The target is a DUF971 family protein from Ilumatobacter, possibly a single domain of it. The site is a patch of strands and adjoining loops, with both hydrophobic and charged side chains, and the binder is a nanobody.

Target sequence: MSAGDVVGIEVERDSHMAVTFDDDVTVRYGVGELRLACPCATCVGRRNAGESVSPAVERGELVSITDAALAGAFGINLDWSDGHRTGIYAWTYLREAFDTGRLGTAA

Starting nanobody: QVQLVESGGGLVQAGGSLRLSCAASGFISSNGIMAWYRQAPGKEREWVAAIRLGSGITRYADSVKGRFTISRDNAKNTVYLQMNSLKPEDTAVYYCNVFNNDEDGLAEGYWGQGTQVTVSA

Modelled complex:
């Protein structure tokens, strides 16, 4: 299953975001893994260059979601406690990451 | 700020019906999701049904398909869960949830305090 509607979203700012997809699969995405996997152009560029996306998370420091905004029907923008605020996480990106074992755990 | 108030829970015999209501106050954007969840004692909260506020598309957990219907009264900012053919395993506290952008464009999730549904054999 590639793209599907999201039918439930729960944000626990200091812990995880849980997403329920329209095939009744719920995935929990940890805040640290979400921050490191930020899909914005800056973070993609840093990963491609072998640079740290978030030195704080890589040192084991707590990061939290400070704000969120739905981006139409296709995804969610997350703002982070380290000041990063440019990531829009498409639901298809999150689902593919789960399906391939890169992000998230079944709830 | 959104507040959600559930009502309509109660005690019913197996095979019976109940209609839950979730009245929302405050701003609700057109791209949000309203959903019902339930939690039985000692179990994790589970998703039951959802309605997309913009499209009106509805979805249901497999365990309730064909028995439960989610609907929305746009004029009253209220979401309903019609529960038919109730079974003892439907016994739970039912929670209304909304996740939507507020007036400033910032998304928030809001939960009601829940309404108890008890289905006796």
């Amino acid at each position: 299953m590639s793209a599907g509607d999201v039918v439930g979203i729960e944000v626990e700012r200091d812990s995880h975001m849980a997403v329920t997809f329209d095939d009744d699969v719920t995935v929990r995405y940890g805040v640290g893994e979400l921050r490191l996997a930020c899909p914005c152009a800056t973070c993609v560029g840093r990963r491609n260059a072998g640079e740290s996306v978030s030195p704080a998370v890589e040192r084991g420091e707590l990061v939290s979601i400070t704000d969120a905004a739905l981006a139409g029907a296709f995804g969610i923008n997350l703002d982070w406690s380290d000041g990063h605020r440019t990531g829009i996480y498409a639901w298809t990106y999150l689902r593919e990451a789960f399906d391939t074992g890169r992000l998230g755990t079944a709830a | 700020q959104v507040q959600l108030v559930e009502s309509g829970g109660g005690l019913v015999q197996a095979g019976g019906s109940l209609r839950l209501s979730c009245a929302a106050s405050g701003f609700i954007s057109s791209n949000g999701i309203m959903a019902w969840y339930r939690q039985a004692p000692g179990k994790e909260r589970e998703w039951v049904a959802a309605i997309r506020l913009g499209s009106g598309i509805t979805r249901y957990a497999d365990s309730v398909k064909g028995r439960f219907t989610i609907s929305r009264d746009n004029a009253k900012n209220t979401v309903y869960l019609q529960m038919n053919s109730l079974k003892p395993e439907d016994t739970a506290v039912y929670y209304c949830n909304v996740f939507n952008n507020d007036e400033d464009g910032l998304a928030e999730g809001y939960w009601g305090q829940g309404t108890q549904v008890t289905v006796s054999a």

All structures and binding effects here come from calculations on modelled complexes, not from measurements. Residues are numbered sequentially along each chain, without an antibody scheme. Each trial makes substitutions in the reference, the best nanobody so far, which stays in place unless a variant improves on it.

What do F99G and L106A do in CDR3, where F99 lies against target I9, V11, L70 and I76, and L106 against target D67?

Prediction: Binding is greatly weakened, and no reliable complex emerges. Removing the ring probably leaves a hydrophobic patch uncovered, though the shortened leucine may also contribute.

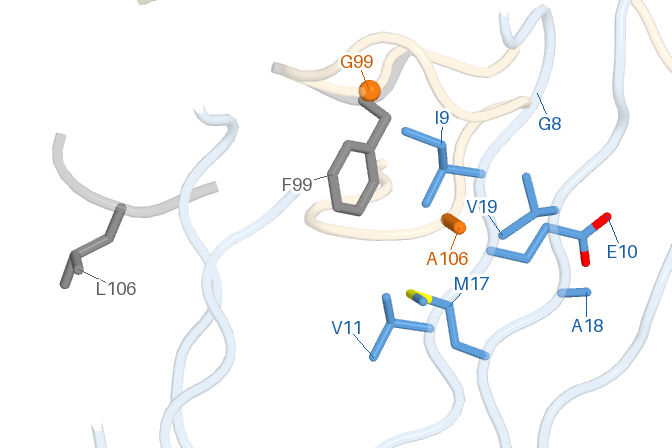
F99G and L106A overlaid near target I9, E10 and V11, with old side chains gray, new ones orange and target residues blue. Here and below, any dashes link polar atoms that lie close in one sampled model; a bond that most other predictions lack is treated as absent in the text.

Binder A107 touches target A68 and A69 and shares a backbone hydrogen bond with A68. How does A107V fare?

Prediction: The calculation disfavors it and leaves the pose uncertain. A branched side chain may crowd the close approach of the backbones.

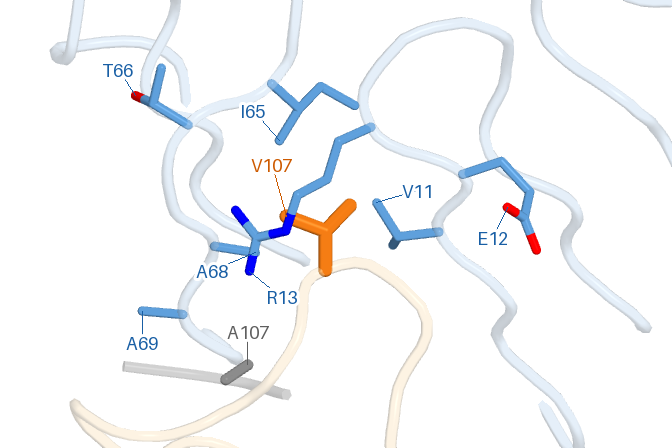
A107V overlaid near target R13, A68 and A69.

In CDR2, R52 hydrogen-bonds to the backbone of target V6, while N100 in CDR3 grazes target L70. What follows from R52M with N100Y?

Prediction: Predicted binding falls sharply, with no dependable pose. Methionine cannot replace arginine's hydrogen bond, but the bulky tyrosine could equally be responsible.

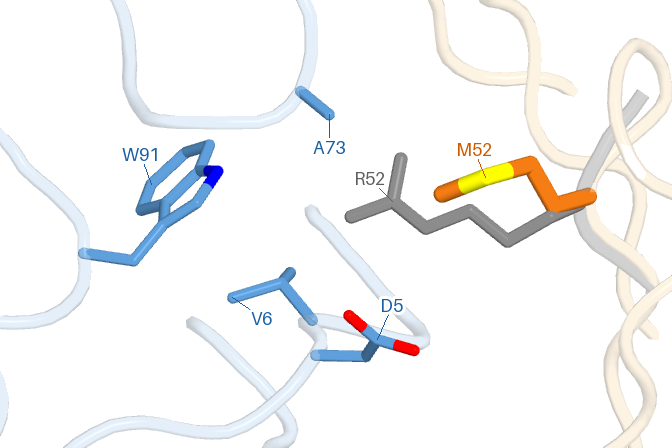
R52M overlaid near target D5 and V6.

What about A50D, at a CDR2 alanine resting on target V7?

Prediction: It is strongly disfavored, and the binder's placement becomes unclear. Burying a charge against valine, in an acidic neighborhood, is probably costly.

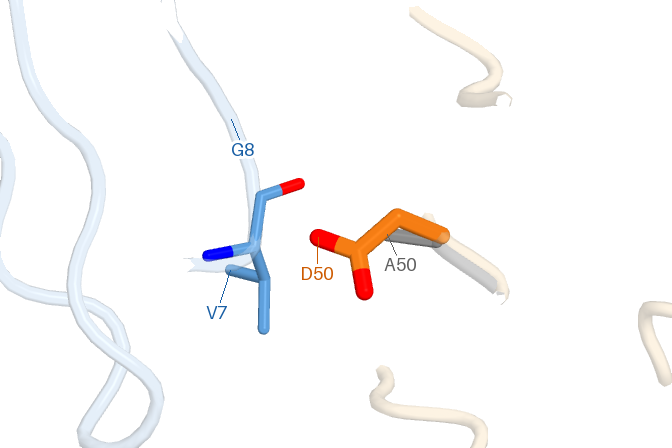
A50D overlaid near target V7 and G8.

N101 in CDR3 touches target L70 and hydrogen-bonds to its backbone. What is the effect of N101Y?

Prediction: Tyrosine is predicted to weaken binding greatly, with no trustworthy pose. Its ring probably cannot reproduce asparagine's short-range hydrogen bond.

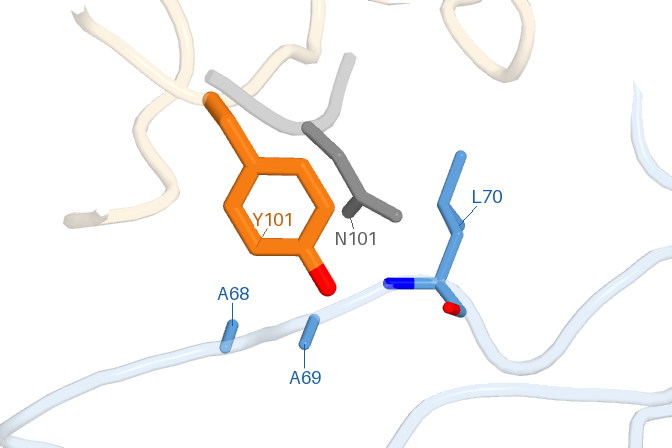
N101Y beside target A68, A69 and L70.

And N101K, at the same contact with target L70?

Prediction: Predicted binding is reduced and the pose is unresolved. Lysine can donate hydrogen bonds, so its length or charge may be the mismatch.

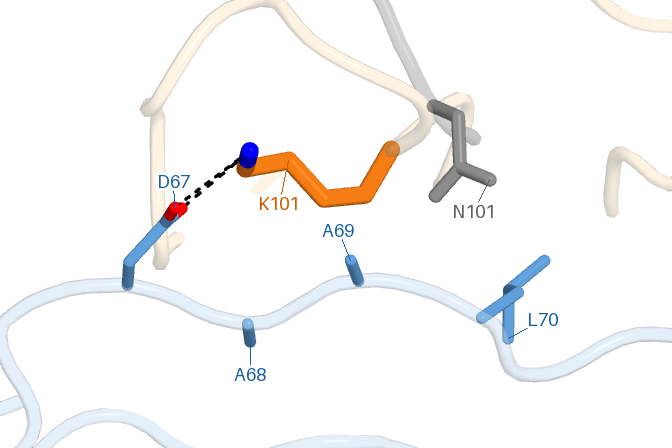
N101K beside target D67, A69 and L70.

How does R52K compare with the arginine that bonds to the backbone of target V6?

Prediction: It is predicted to strengthen binding. K52 forms a salt bridge with target D5, suggesting that lysine places its charge better for this acidic loop. This variant becomes the reference.

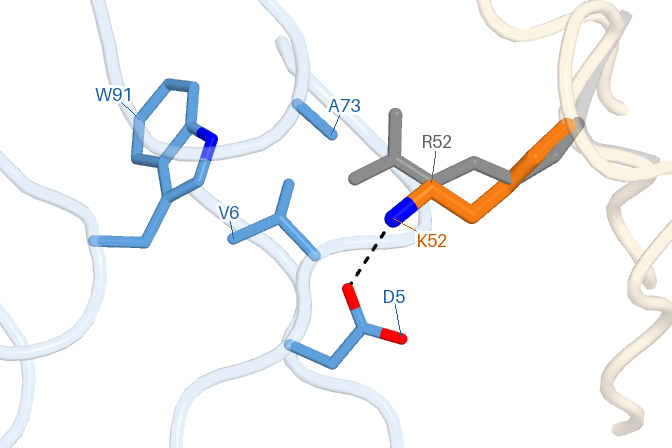
R52K beside target D5 and V6.

What happens with L106N and A107I, where the leucine touches target D67 and the alanine pairs with the backbone of target A68?

Prediction: The pair is disfavored. I107 reaches target R13 and I65 through A68, but the backbone hydrogen bond disappears, N106 finds no steady partner, and binder F99 loses target V11. The new packing apparently does not repay these losses.

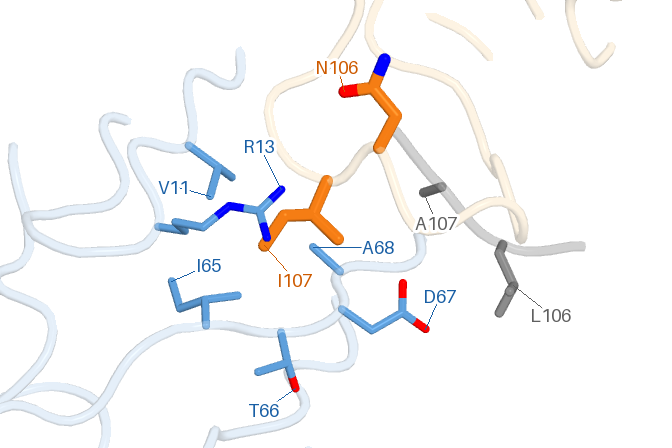
L106N and A107I near target R13, I65, D67 and A68, with the old binder overlaid on the new pose.

N31 in CDR1 touches target L70, as does F99 within its hydrophobic patch. What do N31Y and F99V bring?

Prediction: They bring a large drop in predicted binding and no settled complex. Valine may be too small to span the patch, although its effect cannot be separated from tyrosine's.

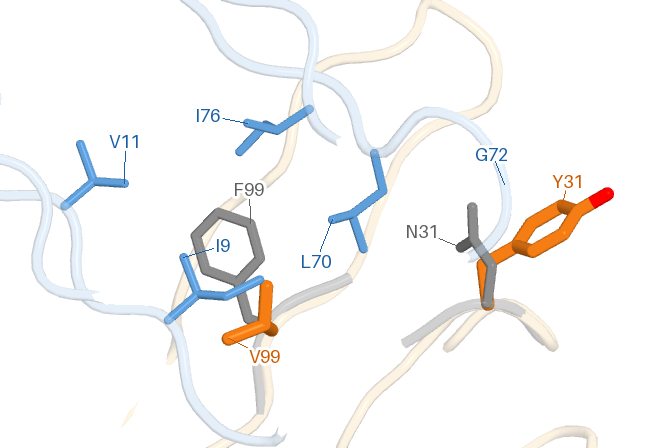
N31Y and F99V overlaid near target I9, V11, L70 and I76.

In CDR3, N97 only brushes target I9, and L106 meets target D67. How are N97W and L106R received?

Prediction: The calculation strongly disfavors them and cannot place the binder reliably. Arginine could in principle pair with the aspartate, so tryptophan's bulk is a plausible but untested cause.

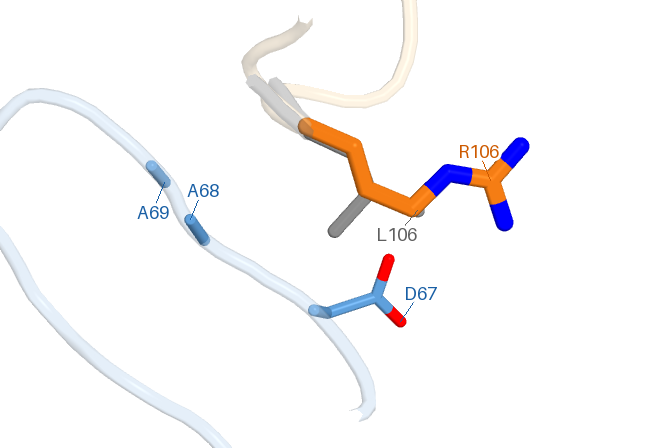
L106R beside target D67, A68 and A69.

What if N31F and L106M replace the residues touching target L70 and D67, respectively?

Prediction: Modelled binding is weaker. F31 contacts target G72 instead of L70, while M106 stays against target D67. Losing the leucine contact may matter, but these modest shifts give no clear explanation.

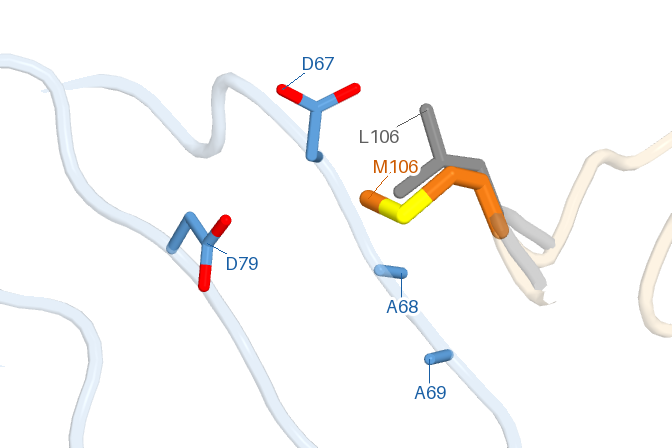
L106M beside target D67, A68 and D79.

N101 and A107 hydrogen-bond to the target backbone at L70 and A68. What comes of N101Q with A107V?

Prediction: Predicted binding is greatly reduced, without a credible pose. A107V was already disfavored alone, and glutamine's extra carbon may also misplace the amide.

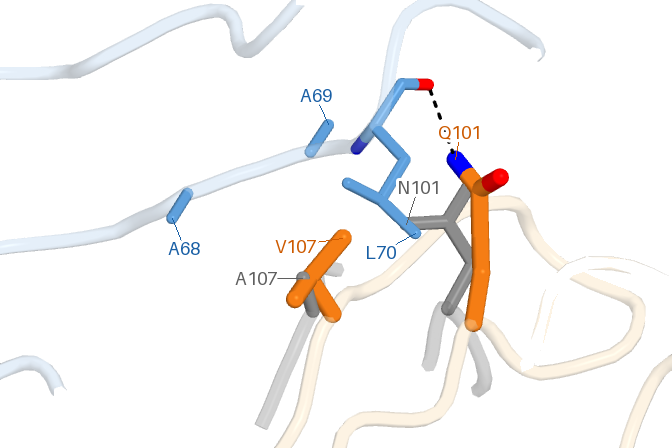
N101Q and A107V beside target A68, A69 and L70.

G105 in CDR3 makes only glancing contact with target A68 and A69. What does G105L do?

Prediction: It is predicted to weaken binding severely, leaving the pose in doubt. The loop may need glycine's backbone freedom, or lack room for leucine.

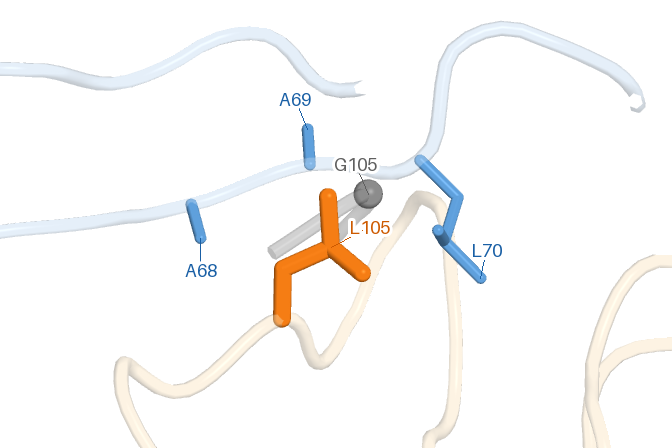
G105L overlaid near target A68, A69 and L70.

How do N31L and L106H fare at the contacts with target L70 and D67?

Prediction: The calculation favors them. L31 touches both target L70 and G72, and H106 adds a hydrogen bond to target D67 while still lying against it. A polar ring plausibly suits aspartate better than leucine does, though either substitution could drive the gain. Both enter the reference.

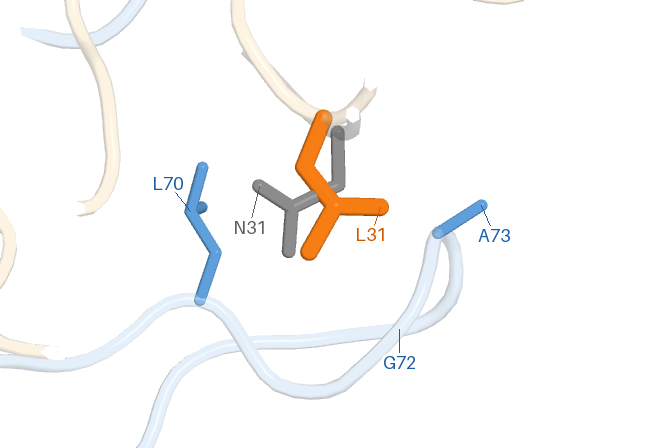
N31L beside target L70, G72 and A73.

A35 in CDR1 lightly touches target V7, and F99 covers target I9, V11, L70 and I76. What results from A35L with F99I?

Prediction: Predicted binding is much poorer, and no firm pose is found. Isoleucine lacks the ring's broad face, and the added leucine may crowd the interface.

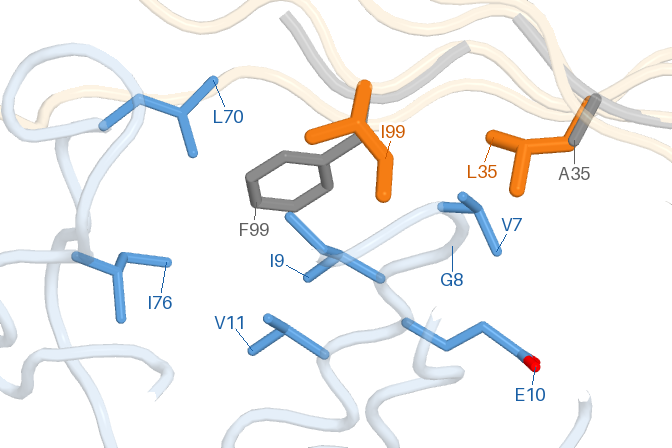
A35L and F99I overlaid near target V7, I9, V11 and L70.

What about K52R and A107S, which alter the salt bridge to target D5 and the alanine against target A68?

Prediction: They are strongly disfavored, with the complex left uncertain. Restoring arginine undoes an earlier gain, but the starting design docked with it, so serine's hydroxyl may also fit poorly.

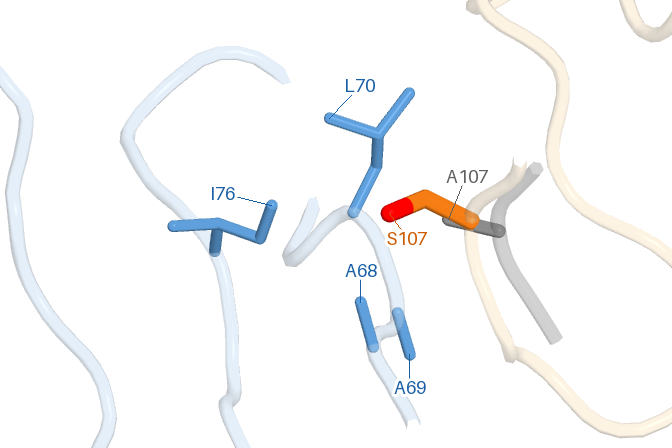
A107S overlaid near target A68, A69 and L70.

F99 and N101 both touch target L70, the asparagine also bonding to its backbone. What do F99L and N101I do?

Prediction: Together they are predicted to weaken binding greatly, and yield no convincing pose. Hydrophobicity alone seems insufficient, since leucine covers less than phenylalanine and isoleucine's side chain cannot hydrogen-bond.

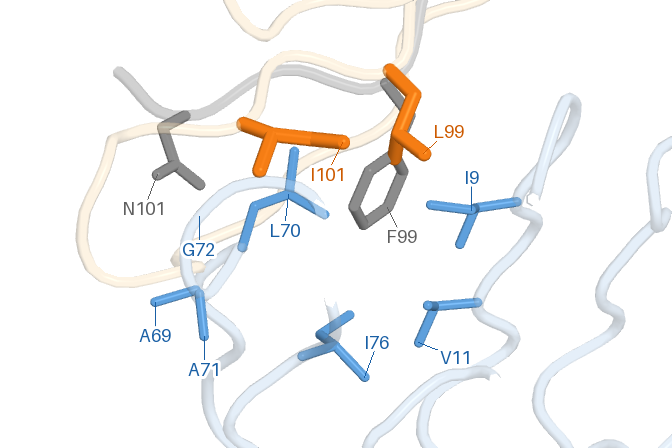
F99L and N101I overlaid near target I9, V11, L70 and I76.

I33 in CDR1 sits against target V6 and V7, and H106 bonds to target D67. How do I33Y and H106N compare?

Prediction: Predicted binding drops steeply, and the docking is unreliable. Tyrosine may overfill the space by the valines, and asparagine at 106 found no steady partner earlier.

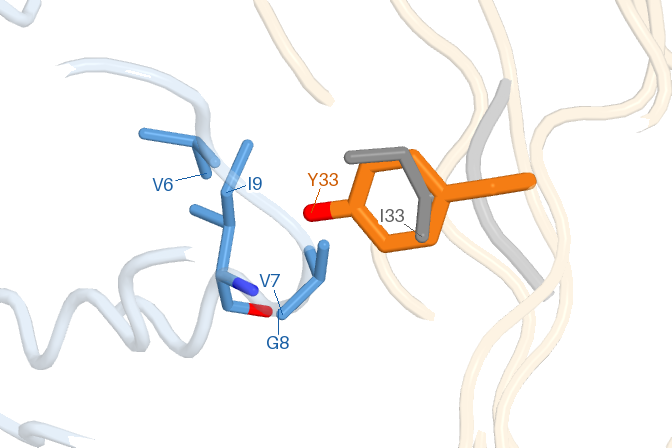
I33Y overlaid near target V6, V7 and I9.

L31 touches target L70 and G72, while R59 in CDR2 lies against target V7 and D22. What follows from L31G with R59Y?

Prediction: Predicted binding is improved. Y59 keeps arginine's contacts and also touches and hydrogen-bonds to target D5, while G31 only skims target L70. Elsewhere, binder I33 regains target I9, and binder K52 bonds to the backbone of target V6. Tyrosine's mix of ring and hydroxyl probably suits this surface, though glycine may help the binder settle. Both substitutions are kept.

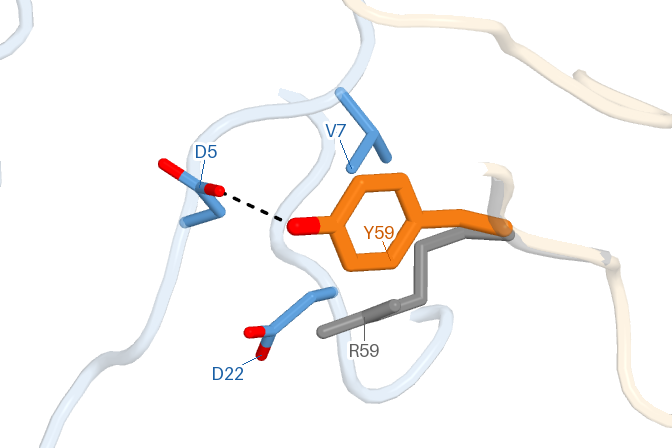
R59Y beside target D5, V7 and D22.

This variant is the best overall. It differs from the start by N31G, R52K, R59Y and L106H, and is predicted to bind far better, with a confidently modelled interface.

Final nanobody: QVQLVESGGGLVQAGGSLRLSCAASGFISSGGIMAWYRQAPGKEREWVAAIKLGSGITYYADSVKGRFTISRDNAKNTVYLQMNSLKPEDTAVYYCNVFNNDEDGHAEGYWGQGTQVTVSA

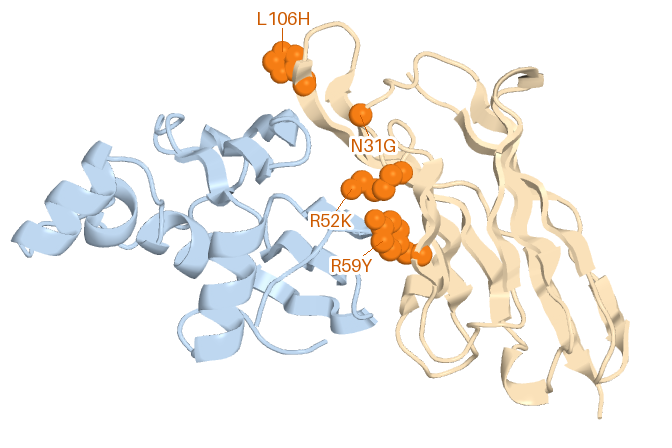
The final complex, with the target pale blue, the binder pale orange and side chains that differ from the start as orange spheres.

For this target, the predictions favor a close hydrophobic fit bordered by well-placed polar groups. Binder I33, W47 and the small A50 cover target V7, and F99 spans target I9, V11, L70 and I76. Every smaller residue at 99 was disfavored, though always alongside another substitution. CDR3 holds the target backbone through N101 and A107, and appears to need a short amide at the first, alanine at the second and glycine at 105.

Around these contacts, the predictions favor lysine at binder 52 for target D5 and, on evidence from paired substitutions, tyrosine at 59 for the same aspartate and histidine at 106 for target D67. Binder position 31 can do without a side chain. Binder E44, R45 and E108 form salt bridges with target R28, E10 and R13, respectively, but were never varied. The calculations argue against an acid beside target V7, extra bulk at binder 105 or 107, and trading backbone hydrogen bonds for more packing.